# Substitutions in a minibinder against an ACT domain-containing protein

An arginine projected from a target helix, beside a hydrophobic patch and an exposed β-strand edge. This site, on an ACT domain-containing protein from Betaproteobacteria, faced a 66-residue minibinder. All complex structures were predicted, and effects on binding were calculated from those models rather than measured.

Target sequence: MDLLVERVDVWAATIEDTPGGLANVLAALREAGADLQSIIARRAPEKPGTGVVFVTPLQGDRQIDAAAQVGFNVTRRLHSVRVMGRDRPGRAAELALKLADAGINLRGFSASVIGNQFVAYVAVDSLDDANRAIEALTKA

Starting binder: GKVVIESIVILKEEDKDGTIVLMVYVKFIDKEGRPRSRFRVFEDKDKDEVFAMLFNFLERIARGEN

Computed backbone of the complex, before any changes:
Amino acid sequence: MDLLVERVDVWAATIEDTPGGLANVLAALREAGADLQSIIARRAPEKPGTGVVFVTPLQGDRQIDAAAQVGFNVTRRLHSVRVMGRDRPGRAAELALKLADAGINLRGFSASVIGNQFVAYVAVDSLDDANRAIEALTKA
Amino acid sequence: GKVVIESIVILKEEDKDGTIVLMVYVKFIDKEGRPRSRFRVFEDKDKDEVFAMLFNFLERIARGEN
Repeated sequence: MDLLVERVDVWAATIEDTPGGLANVLAALREAGADLQSIIARRAPEKPGTGVVFVTPLQGDRQIDAAAQVGFNVTRRLHSVRVMGRDRPGRAAELALKLADAGINLRGFSASVIGNQFVAYVAVDSLDDANRAIEALTKA
Repeated sequence: GKVVIESIVILKEEDKDGTIVLMVYVKFIDKEGRPRSRFRVFEDKDKDEVFAMLFNFLERIARGEN
């Protein structure tokens, strides 16, 4: 399998959908000592003027407290799977089909290409569903 | 108008020699309402410096600069 598939806890917050709105949240987390490895943000079409930012990881009370201060829902982490690998045509559709074939209910699916790398976050309802997603995505 | 971030992906990696690499891909709507995208790679030995480069990049996008 040419994909790296990892179970991750992802934290989400609503932000202003501007570069400044994103920068303010990221700066606050970094000031609290967060060693952010992955950040994805997108507009929230259901609430104009806003977006949602997803970050991982957050560790320890200091970082969780800082996250709460800037609008993260720190009482509910997103059980998620991070998928990374080389991009190729149809990669996102391939992942979505595999998840659908496995019957996994998705709370969210975000896929992007950066350089020649494909990265996707799949948010699910439970840890068990995340484990099932890992199995489905690591089989050929 | 305002610049609106449609989506952004930021990935941080560390090379074997300790170099911090931040890959950034952003899709945004510029002040004229046109869809744009940018890809940048920032690197430094100091992760605070790498994130400073990111914040400067976001500020330039907000001002309509490259």

The binder's first strand paired with the target's edge, with backbone hydrogen bonds from binder E6, I8, I10 and K12 to target R43, A41, I39 and Q37, respectively. The binder's helix lay against target P19, A23, L26 and the arginine, R30, while its second and third strands touched target I114. Each round modified the best design so far, termed the parent.

## The paired strand and the neighboring helix

Round 1 introduced V9→I/E13→H/K47→E/F51→W. V9 had rested on target I40 and S112, E13 had grazed target M84, K47 had formed a salt bridge with target D35, and F51 had lain against target R30. The set was predicted to be advantageous and became the parent.

I9 now contacted target I40 and I114, while H13 had no stable partner. E47 formed a salt bridge with target R30, despite sitting near the like charge of target D35, and W51 covered target L26 as well as R30. The new charge pair and broader aromatic ring plausibly helped, although neither was tested alone.

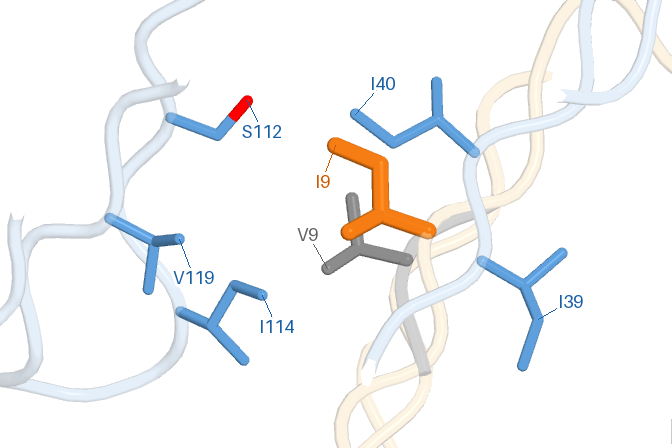
V9→I near target I40, S112 and I114, with the old side chain gray, the new one orange and target residues blue. Each close-up shows one of several predicted models, with close polar atoms joined by dashes; the description keeps to bonds found in a majority of the models.

Round 2 tested I9→V/I10→W/M23→L/E47→T. In the parent, I9 touched target I40 and I114, I10 paired with and leaned on target I39, M23 met target I114, and E47 bridged to target R30. The calculation strongly disfavored the variant, and no reliable binding pose emerged. Tryptophan may have been too bulky between the paired strands, and threonine could not supply the charge of E47.

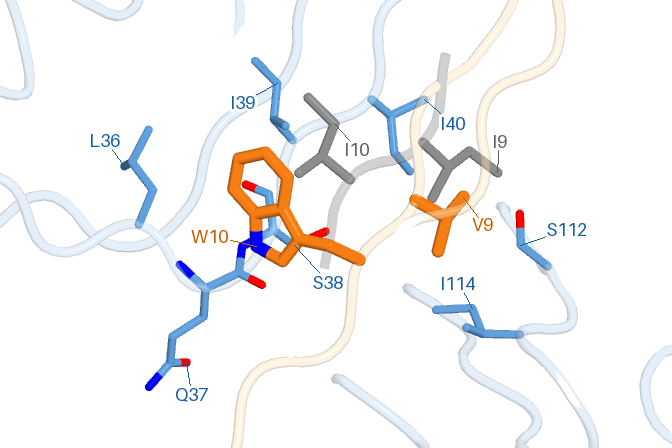
I10→W and I9→V beside target S38, I39 and I40.

In round 3, I10→V/K12→L/F39→A altered the contact of I10 with target I39, the salt bridge of K12 with target D35, and the ring that F39 laid on target I114 and G115. This was predicted to be severely damaging. The binder could not be placed with confidence, possibly because it lost a polar partner for D35 and hydrophobic surface together.

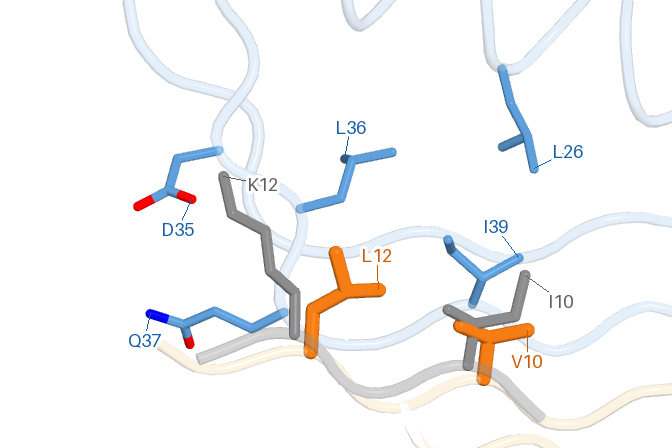
I10→V and K12→L with target D35, Q37 and I39.

Round 4 made V4→I/F39→S/L58→K, at positions that touched target R43, the I114–G115 segment and P19, respectively. The changes were predicted to be tolerated, without a gain, and the parent was kept. I4 still met R43 and S39 still met I114, whereas K58 had no lasting contact. An aromatic ring at binder position 39 therefore seemed dispensable.

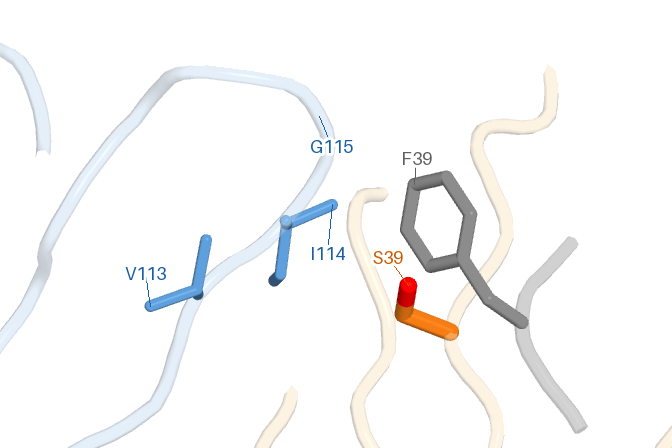
F39→S next to target V113, I114 and G115.

Round 5 combined E6→D/I10→V/K12→Q/F39→L. The first three residues had paired with target R43, I39 and Q37, K12 had also bridged to target D35, and F39 had covered target I114 and G115. The calculation rated the variant about level with the parent, which stayed. Those backbone bonds all survived, Q12 hydrogen-bonded to D35, and L39 retained I114. With V10 and smaller residues at position 39 both tolerated, K12→L became the main suspect in round 3, though a combined effect remained possible.

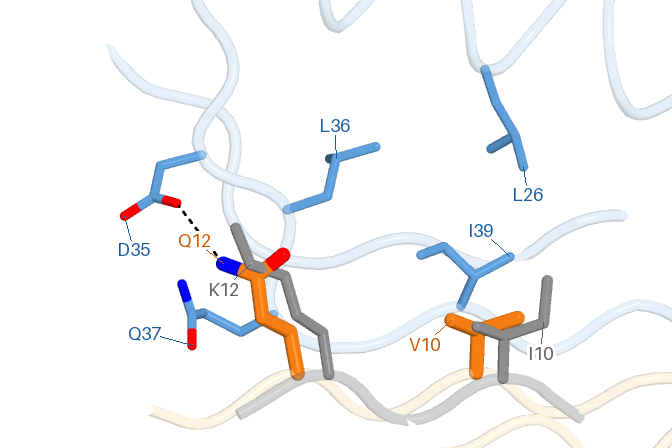
I10→V and K12→Q alongside target D35, Q37 and I39.

## The charged border and the hydrophobic patch

Round 6 brought S7→E/I29→T/E32→Q. S7 had lain against target R42, while I29 and E32 had no regular contact with the target. The combination was favored by the calculation and was carried forward. E7 preserved the packing on R42 and added a salt bridge to it. Since T29 and Q32 remained off the interface, this charge pair was the likeliest explanation.

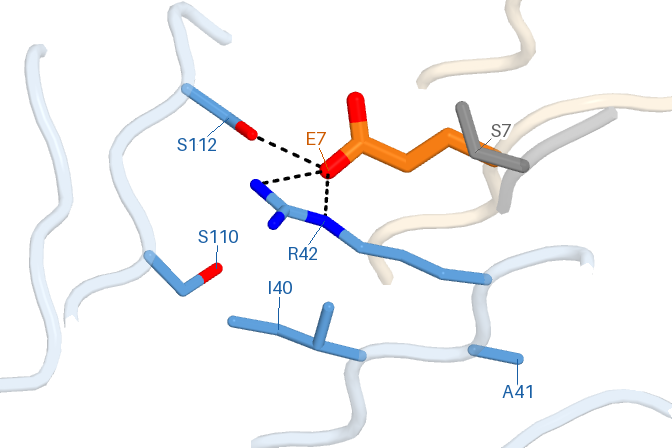
S7→E near target I40, A41 and R42.

Round 7 examined E14→R/K16→E/L58→I. Of the old residues, only L58 consistently touched the target, at P19. The substitutions were predicted to be neutral and were not adopted. I58 kept the proline contact, and R14 formed a salt bridge with target D35, so an extra charge pair did not guarantee a net gain.

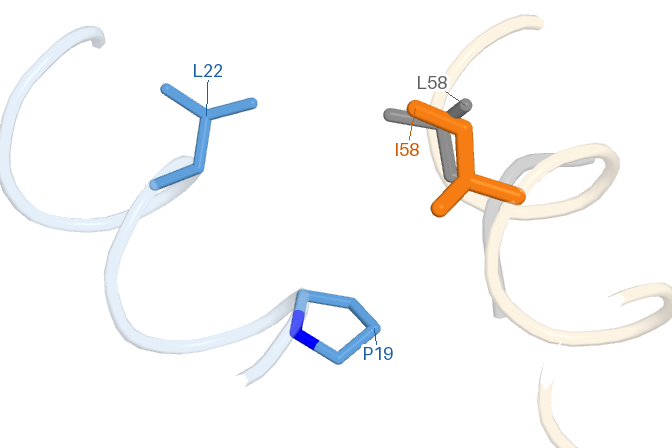
L58→I beside target P19 and L22.

In round 8, the substitutions were M23→W/D48→S/F55→V/A62→V. M23 had met target I114, D48 had bridged to target R30, F55 had spanned target L22, A23 and L26, and A62 had touched target P19. The set was heavily disfavored, and the model gave no dependable pose. Valine probably covered the hydrophobic patch poorly in place of F55, and serine lacked the charge for R30, but the two enlarged side chains could also have interfered.

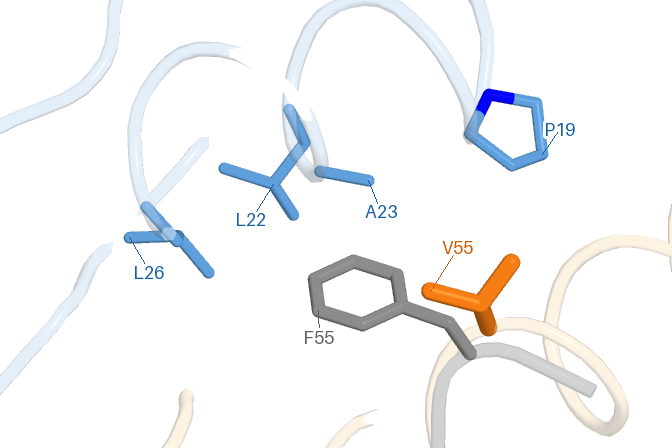
F55→V facing target P19, L22, A23 and L26.

Round 9 restored three starting residues with E7→S/I9→V/E47→K. E7 and E47 had formed salt bridges with target R42 and R30, and I9 had contacted target I40 and I114. The reversion was predicted to be highly damaging. S7 still touched R42 without the bridge, and K47 lost steady contact with the target, whereas V9 kept both isoleucine contacts. The loss of the two acids was thus the more probable cause.

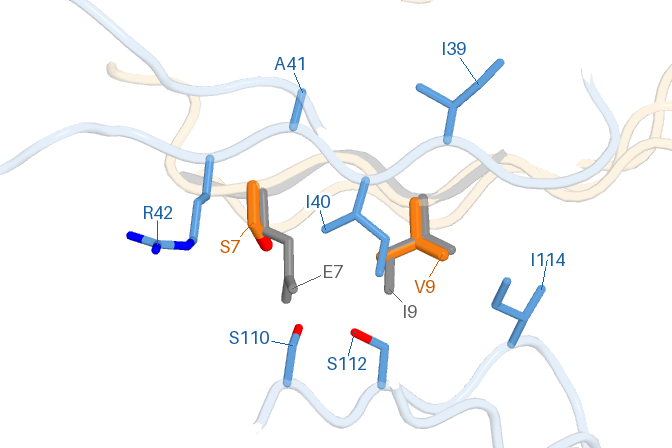
I9→V and E7→S with target I40, R42, S112 and I114.

Round 10 revisited both arginine-bound glutamates in E7→D/Y25→R/E47→K, and also replaced a tyrosine that rested on target I114. The calculation disfavored this variant. D7 only brushed target A41 and R42, and K47 scarcely reached target R30. R25 kept I114 and added a hydrogen bond to the backbone of target V113. Aspartate appeared too short to bridge to R42, although its effect could not be separated from the charge reversal at binder position 47.

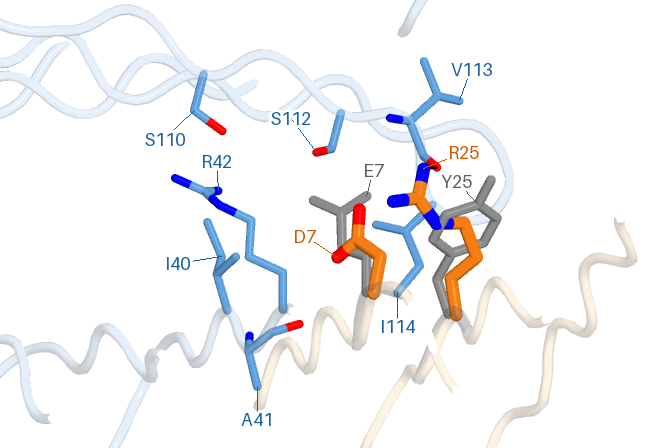
E7→D and Y25→R near target R42, V113 and I114.

Round 11 installed three arginines, E6→R/E47→R/L58→R, where the parent had contacted target R43, R30 and P19, respectively. The predicted damage was large, and the binder's position was left uncertain. Repulsion between the added positive charges and the target's arginines was a reasonable explanation.

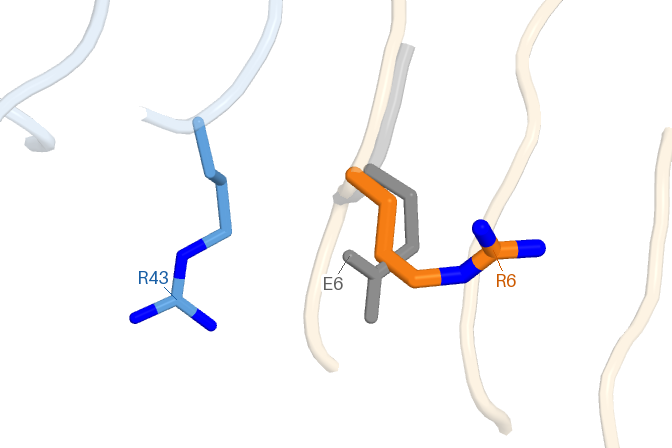
E6→R opposite target R43.

Round 12 applied K12→N/Y25→W/W51→L/F55→V. K12 had engaged target D35 and Q37, Y25 had touched target I114, and W51 and F55 together had covered target L22, A23, L26 and R30. The variant was strongly disfavored by the calculation and yielded no trustworthy complex. Shrinking both aromatic residues of the helix may have uncovered the patch. F55→V had also featured in round 8, but was not isolated in either.

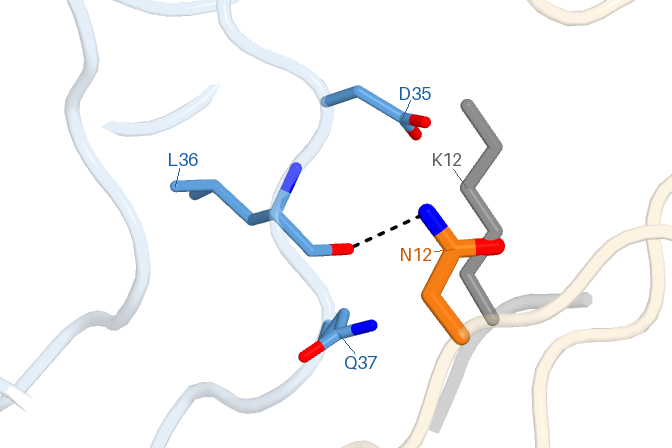
K12→N beside target D35, L36 and Q37.

In round 13, F39→L/D48→I/A62→V replaced the ring on target I114 and G115, an acid paired with target R30, and a small residue on target P19. This was predicted to be very damaging. L39 and V62 still touched I114 and P19, but I48 made no stable contact, and binder E47 also lost its hold on R30. As F39→L had been tolerated earlier, the loss of both R30 salt bridges was the likely reason, although A62→V could not be excluded.

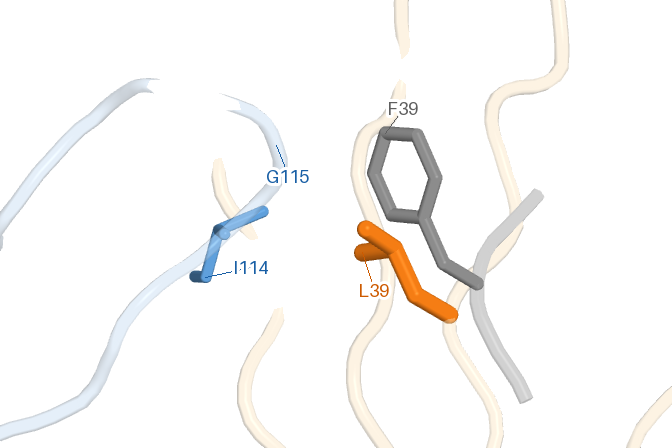
F39→L against target I114 and G115.

## Along the binder's first strand

Round 14 tested I5→T/E6→R/I10→M/E59→R. I5 had lightly touched target P19 and R43, E6 and I10 had paired with target R43 and I39, and E59 had rested on P19. The calculation disfavored the set by a wide margin and produced no convincing pose. As in round 11, added positive charge may have been repelled, and flexible methionine may have supported the strand less well than β-branched isoleucine or valine.

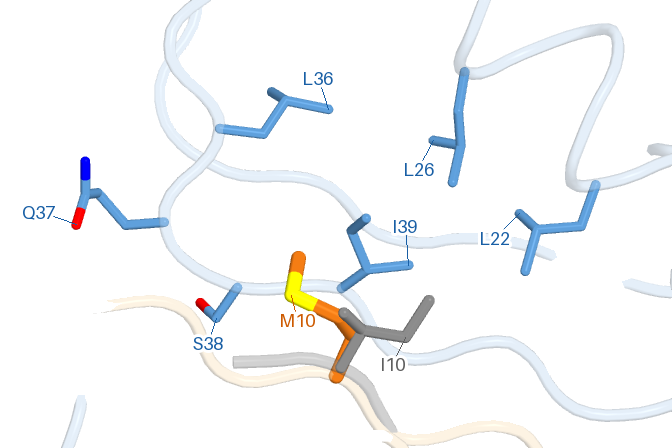
I10→M among target L22, L26, L36 and I39.

Round 15 introduced E14→R/D15→L/K27→D/V50→A, at four positions with no persistent target contact. The combination was predicted to be highly advantageous and became the parent.

R14 now made backbone hydrogen bonds with target A111 and V113, bonded through its backbone to target S112, and packed against S112 and I114. L15 grazed V113, while D27 and A50 stayed off the interface. Binder L11 gained target G108 and F109, and both L11 and M23 left I114. The first strand had thus engaged a second target strand, which probably explained the gain. E14→R had not produced this pairing in round 7, so it apparently depended on the accompanying residues. The contacts did not reveal which ones.

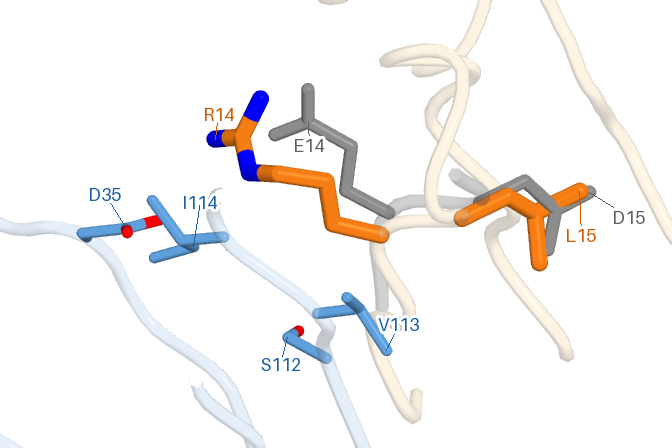
E14→R and D15→L near target S112, V113 and I114, with the earlier binder superposed on the new pose.

Round 16 made E7→W/I8→T/H13→A. E7 had touched target I40 and bridged to R42, I8 had paired with target A41, and H13 now lay on target S110 and hydrogen-bonded to the backbone of A111. The variant was sharply disfavored. W7 kept the packing but not the salt bridge, T8 kept the backbone pairing, and A13 only skimmed target A111 and S112. The lost polar bonds probably outweighed a new bridge from binder R14 to target D35.

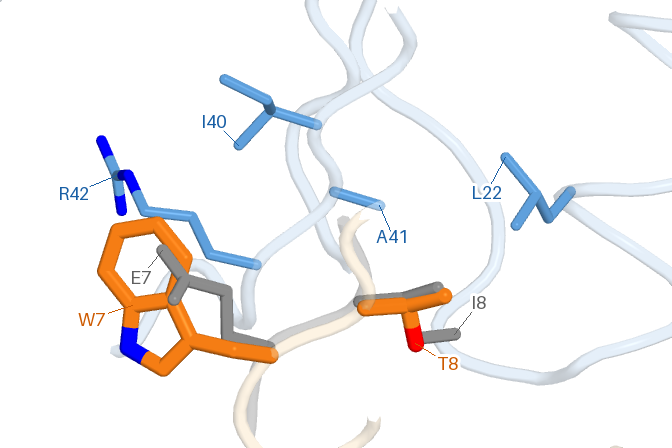
E7→W and I8→T with target L22, I40, A41 and R42.

Round 17 combined I9→V/I10→N/R14→V. I9 had contacted target I40, I10 had paired with target I39, and R14 had run along target A111 to I114. The substitutions were predicted to be severely damaging, and no pose could be assigned reliably. Polar asparagine was probably ill-suited beside I39, and replacing R14 may have disturbed the second pairing.

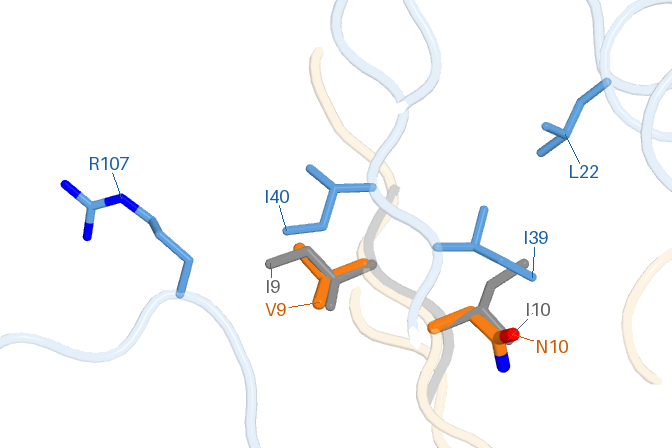
I10→N and I9→V near target L22, I39 and I40, with the variant superposed on the parent's pose.

## The whole interface

The design from round 15 was the best overall, and the calculation strongly favored it over the start, with a confidently predicted interface. It carried V9→I/E13→H/K47→E/F51→W from round 1, S7→E/I29→T/E32→Q from round 6 and E14→R/D15→L/K27→D/V50→A from round 15.

Final binder: GKVVIEEIIILKHRLKDGTIVLMVYVDFTDKQGRPRSRFRVFEDKDEDEAWAMLFNFLERIARGEN

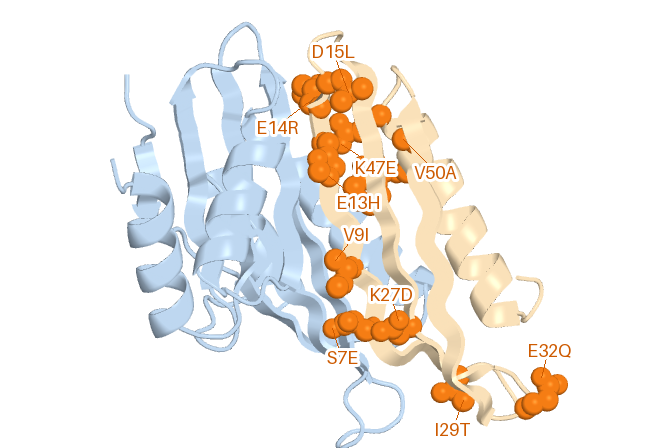
The final complex, with the target pale blue, the binder pale orange and side chains that differ from the start as orange spheres.

The predictions favored a binder strand that paired with target Q37 to R43 through positions 6, 8, 10 and 12, and with target A111 to V113 through H13 and R14. They preferred β-branched hydrophobic residues at binder positions 9 and 10, and lysine or glutamine at 12 to meet target D35. The target's arginines were best matched by acids, with E7 reaching target R42 and both E47 and D48 reaching target R30. On the binder helix, the large aromatics W51 and F55 were favored over the patch around target L22, A23 and L26, while positions 39 and 58 accepted some variety.

Because substitutions came in groups, these individual preferences remained inferences. The calculations disfavored sets that removed or reversed the arginine-facing acids, shrank the helix aromatics, or put tryptophan, methionine or asparagine at binder position 10.